User: Which surface of Tum1, the probable 3-mercaptopyruvate sulfurtransferase of Schizosaccharomyces pombe, does this 80-residue minibinder cover?

Target: MFSVGKKISFILPIKGVLQKLKDNAQKTVLLDATWYLPTDTKNGKKEYLESRLPGAQYFDIDEAKDHKNPLPHMLPPADEFASYVGKLGIDRNTNVIIYDRKGFFSSPRVFWTFKVFGHEHVFLFPNAFNAWKTEGLELETGEPRTPKPVVYEGAKLNKDLVASFDDIVKVIESPDAAGVHIVDARAHERFLGNVPESRPGLASGHIPTSINIPFTETTAAGITAPKPEEDLEKVFSSHGLTDKSVPIITSCGSGVTASVLFAALKECGFKDVRVYDESWSGYGKRANEDSSLLATGP

Starting binder: DKYVRIRISGVDPELLRKFAEEVQRIAEKYGVKVEIYVDGDTIEITLRGLSEDTAEWLILELRYLAYELGIKVEVEFRKE

Expert: Mostly loops. The binder's second helix lies across target Leu37, Phe105, Phe215 and Ile223, with the target's charged Glu189 and Arg190 alongside. All structures and outcomes here are computed, not measured, and real binding may differ.

User: Taking the best design so far as the template, what is L60Y/E61Y/Y64W/V75I likely to do to binding?

Expert: Likely enhance it greatly, and this mutant becomes the template. Binder Leu60 touched target Lys102 and Ile223. Tyr60 keeps Ile223, adds target Tyr36, Gly103 and Phe105, and hydrogen-bonds to the target's Trp35 backbone. Binder Tyr61 rests against target Thr216 and Ile223, where glutamate made little contact. Binder Trp64 retains target Phe105, Phe215 and Thr216 and also reaches Leu37 and Ala187. Position 75 makes no lasting contact. Larger aromatics plausibly cover this partly hydrophobic surface better, though no single mutation can be credited.

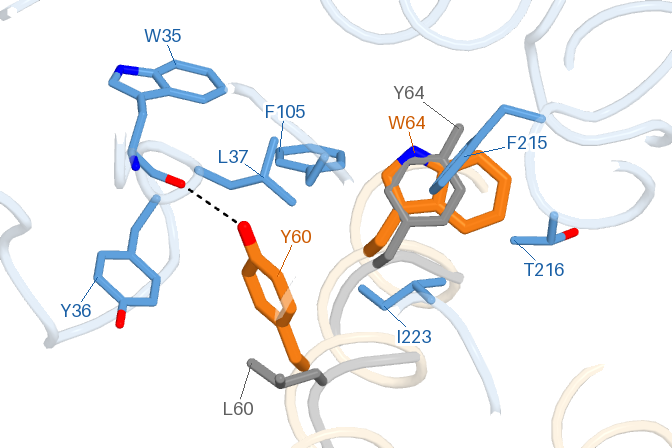
Y64W and L60Y near target Trp35, Leu37 and Phe105, with old side chains gray, new ones orange and target residues blue. Dashes in these pictures mark polar contacts in a single prediction; the text counts only contacts that most of the models share.

User: Does Y60L/Y61E/I75V outperform the template?

Expert: No, it is predicted to underperform badly. The binder can no longer be placed reliably, so its new contacts are unknown. Trp64 remains, but apparently cannot compensate without the two tyrosines and Ile75.

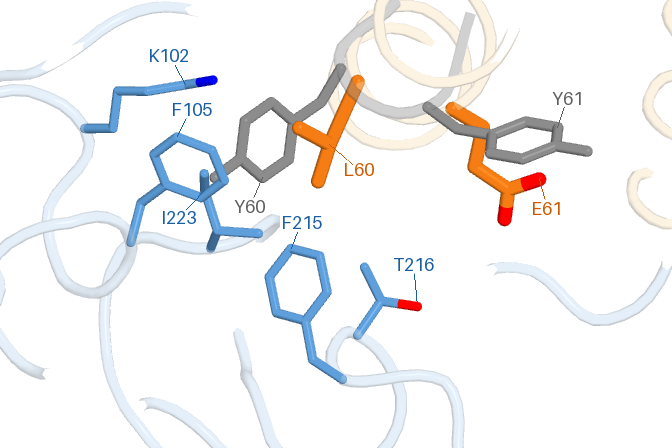
Y60L and Y61E near target Phe105, Thr216 and Ile223, with the old binder laid onto the new pose.

User: Which way does Y60M/Y61E/I75V shift affinity?

Expert: Downward; predicted affinity drops steeply, again with no dependable placement. Methionine is flexible and hydrophobic, but lacks the ring and hydroxyl of binder Tyr60. Losing binder Tyr61's packing may matter just as much.

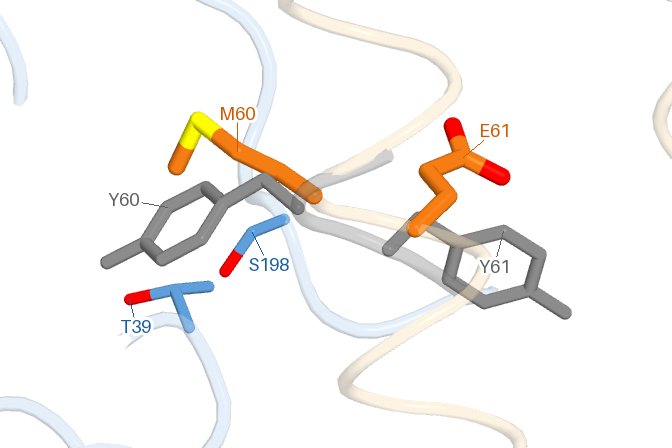
Y60M and Y61E near target Thr39 and Ser198, with the old binder superimposed on the new pose.

User: What should W57T/Y61S/R63N/W64I/Y67L do to binding?

Expert: Likely diminish it severely. Four binder aromatics disappear, including Trp57 against target Ala221, Gly222 and Thr224, and Tyr67 against target Leu37 and Thr39. Binder Arg63's salt bridge to target Asp40 goes too. The pose is uncertain, but the smaller replacements probably cover too little surface.

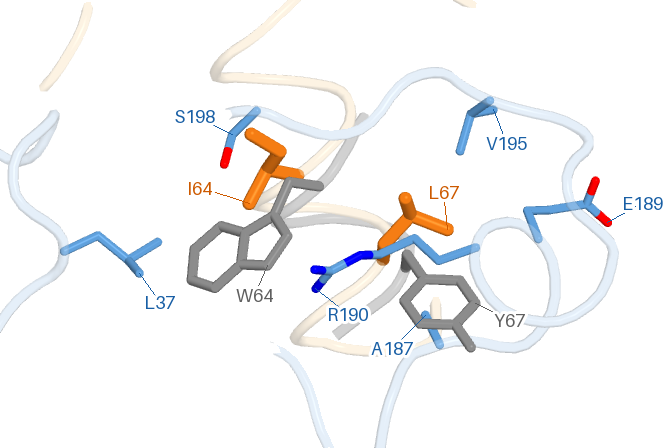
Y67L and W64I near target Leu37, Ala187 and Arg190, with the old binder overlaid on the new pose.

User: Does D12S/L15H/D53T/W57F/R63N beat the template?

Expert: No, it is expected to bind far worse, with no clear pose. Polar histidine replaces the leucine against target Glu189 and Val195, the ring at 57 shrinks, and the charge pairing with target Asp40 is removed. Any could contribute. Binder positions 12 and 53 had little contact to lose.

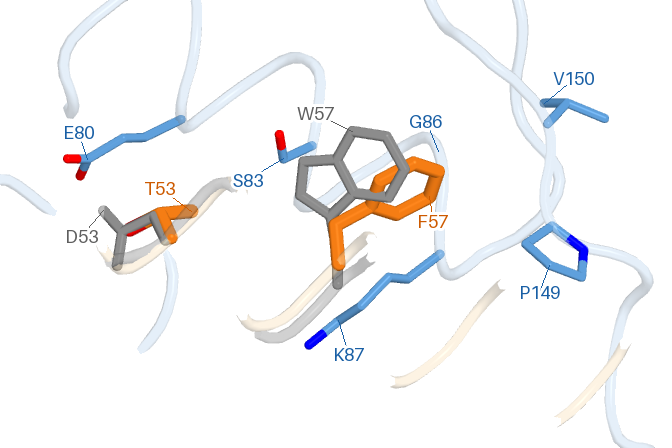
W57F and D53T near target Glu80, Lys87 and Pro149, with the old binder laid onto the new pose.

User: Predict how V11I/L15M/Q24I/V32I/Y60F shifts affinity.

Expert: Upward; predicted affinity rises, making this the template. Binder Phe60 gives up the hydrogen bond to target Trp35, keeps target Tyr36, Phe105 and Ile223, and trades Gly103 for Lys102. Binder Met15 touches what leucine did, while the new isoleucines stay off the target. Binder Glu56 loses its salt bridge to target Lys102. The hydroxyl seems dispensable, but the contacts do not explain the gain.

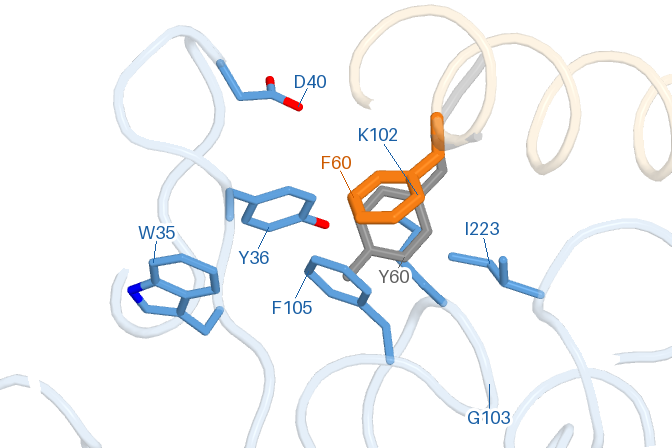
Y60F near target Trp35, Tyr36, Lys102 and Phe105.

User: What is the likely effect of I11V/M15L/F60Y?

Expert: It is predicted to diminish binding. Binder Tyr60 regains its hydrogen bond to target Trp35 but leaves target Lys102, which pairs with binder Glu56 again. Contacts at 11 and 15 are unchanged. Burying a hydroxyl may cost more than its bond repays, although the other reversions could be responsible.

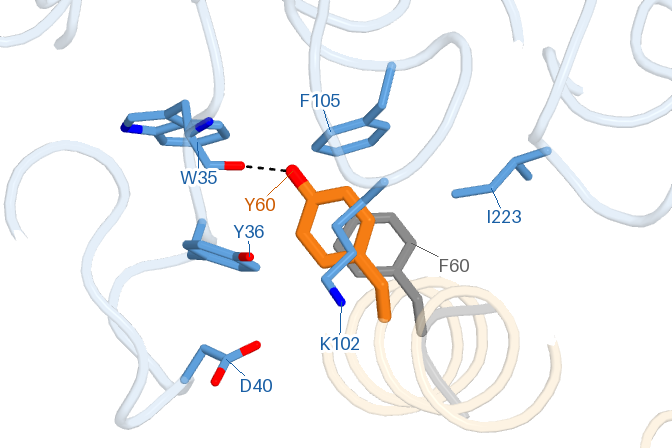
F60Y near target Trp35, Tyr36, Lys102 and Phe105.

User: Does D12N/S51D outperform the template?

Expert: No, they are predicted to perform alike, so the template stays. Binder residue 12 only grazes target Asn194 as either aspartate or asparagine, and loop position 51 has no persistent contact.

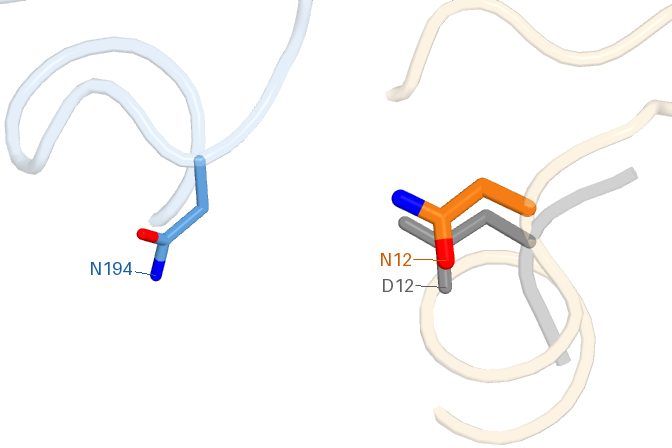
D12N beside target Asn194.

User: In which direction does Y30V/W64V move affinity?

Expert: Downward; affinity is expected to drop. Binder Val64 keeps target Leu37 and Phe215 and picks up Phe105 and Ile223, but loses Ala187 and Thr216. Binder position 30 loses its light touch on target Ala221 and Gly222. Valine probably cannot span the patch as tryptophan does, though either mutation may contribute.

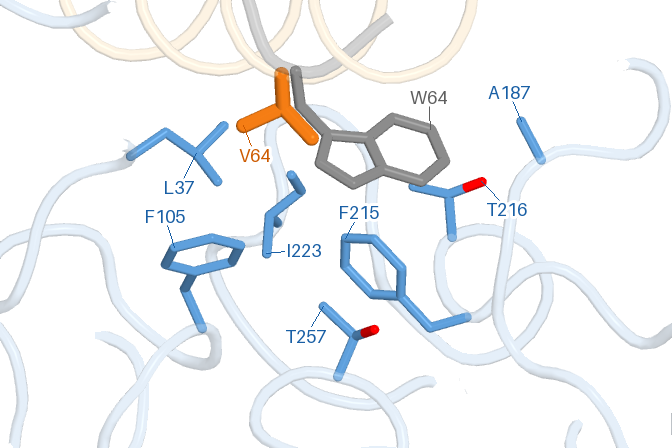
W64V among target Leu37, Ala187, Phe215 and Thr216.

User: What is M15L alone likely to do?

Expert: It is predicted to enhance binding slightly, and this mutant becomes the template. Both side chains sit in the first helix against target Glu189 and Val195, so contacts offer no explanation; the less flexible leucine may settle more easily. This suggests that the earlier triple reversion suffered from position 11 or 60.

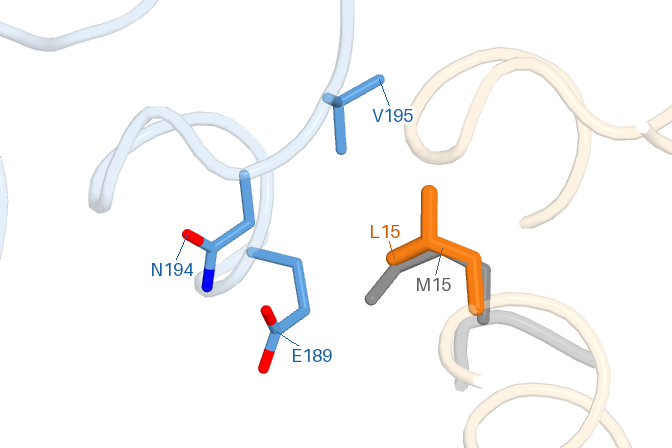
M15L near target Glu189, Asn194 and Val195.

User: Does K33E/D41G bind better than the template?

Expert: No, modelled binding is similar, and neither mutation is kept. These strand and loop positions make no sustained target contact. A salt bridge appears between binder Asp53 and target Lys133, without evident benefit.

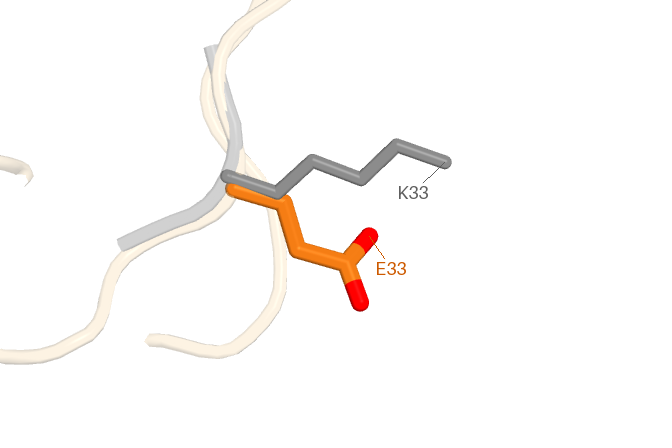
K33E, with no target residue close enough to draw.

User: Where does D53Y send affinity?

Expert: In neither direction; it is likely about unchanged, and the template stands. In the second helix, aspartate only brushed target Asn130, whereas tyrosine lies against it and hydrogen-bonds to target Asn127. Perhaps these contacts merely replace equally good ones with water.

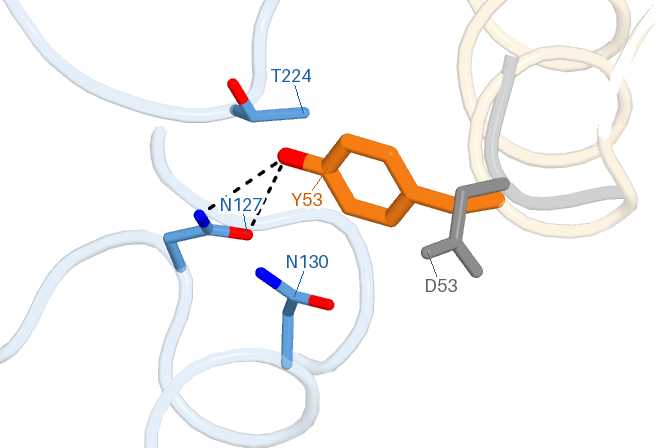
D53Y near target Asn127, Asn130 and Thr224.

User: What might T42K do to binding?

Expert: Likely nothing, so it is not carried forward. Neither threonine nor lysine engages the target from this position in the third strand.

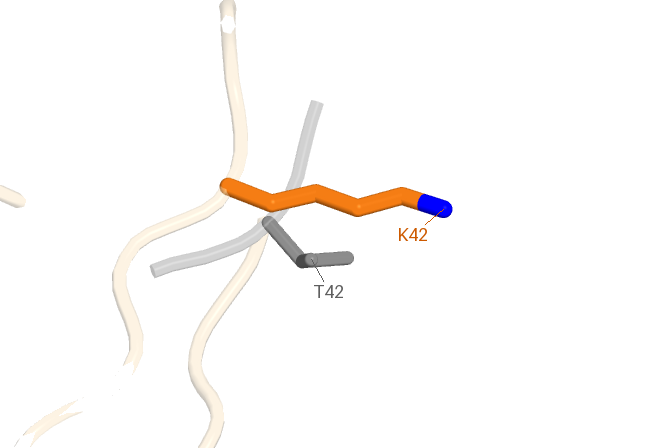
T42K, with no target residue within drawing range.

User: Does D39E/D41G/D53Y improve on the template?

Expert: No, expected binding is much the same, and the template is retained. Binder Tyr53 again meets target Asn127 and Asn130, while binder positions 39 and 41 remain outside the interface, echoing D53Y alone.

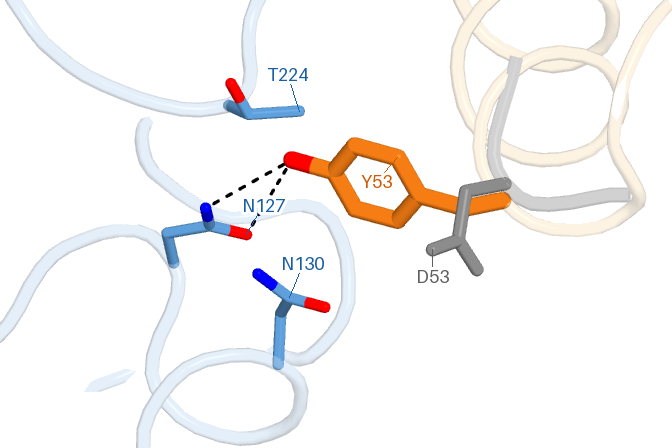
D53Y beside target Asn127, Asn130 and Thr224.

User: Predict the direction of the affinity shift for L65Y/E68V/L69K.

Expert: Sharply downward in the prediction, with no trustworthy pose. Valine cannot reproduce binder Glu68's salt bridge to target Arg190 or its hydrogen bond to the target's Ala187 backbone. Binder Leu69, which leaned on target Glu189, becomes charged, and binder Leu65, which skimmed Ala187, grows bulkier. Losing the glutamate is a plausible cause, but is not tested alone.

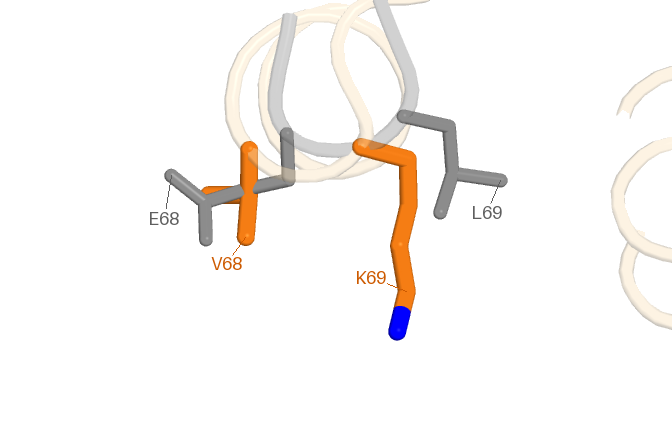
E68V and L69K, with the old binder superimposed on the new pose.

User: Which design comes out best overall?

Expert: The template following M15L, predicted to bind far better than the start. It carries V11I/Q24I/V32I/L60F/E61Y/Y64W/V75I, with leucine restored at 15.

Final binder: DKYVRIRISGIDPELLRKFAEEVIRIAEKYGIKVEIYVDGDTIEITLRGLSEDTAEWLIFYLRWLAYELGIKVEIEFRKE

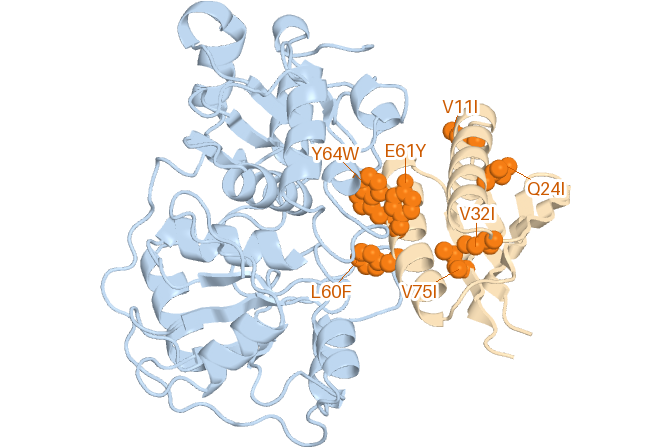
The final complex, with the target pale blue, the binder pale orange and side chains that differ from the start as orange spheres.

User: What does this target want from a binder?

Expert: The predictions favor an aromatic face on the binder's second helix: Trp57 on target Ala221 and Gly222, Phe60 on target Tyr36 and Phe105, Tyr61 on target Thr216, Trp64 on target Leu37, Ala187 and Phe215, and Tyr67 on target Leu37 through Thr39. Around it, binder Lys18, Arg63 and Glu68 pair with target Glu189, Asp40 and Arg190 respectively, while binder Leu15 and Leu69 add nonpolar packing.

They disfavor shrinking those aromatics or removing the charges at 63 and 68, though that evidence comes from combined mutations. Extra hydrogen bonds from tyrosine at 53 or 60 bring no clear predicted benefit.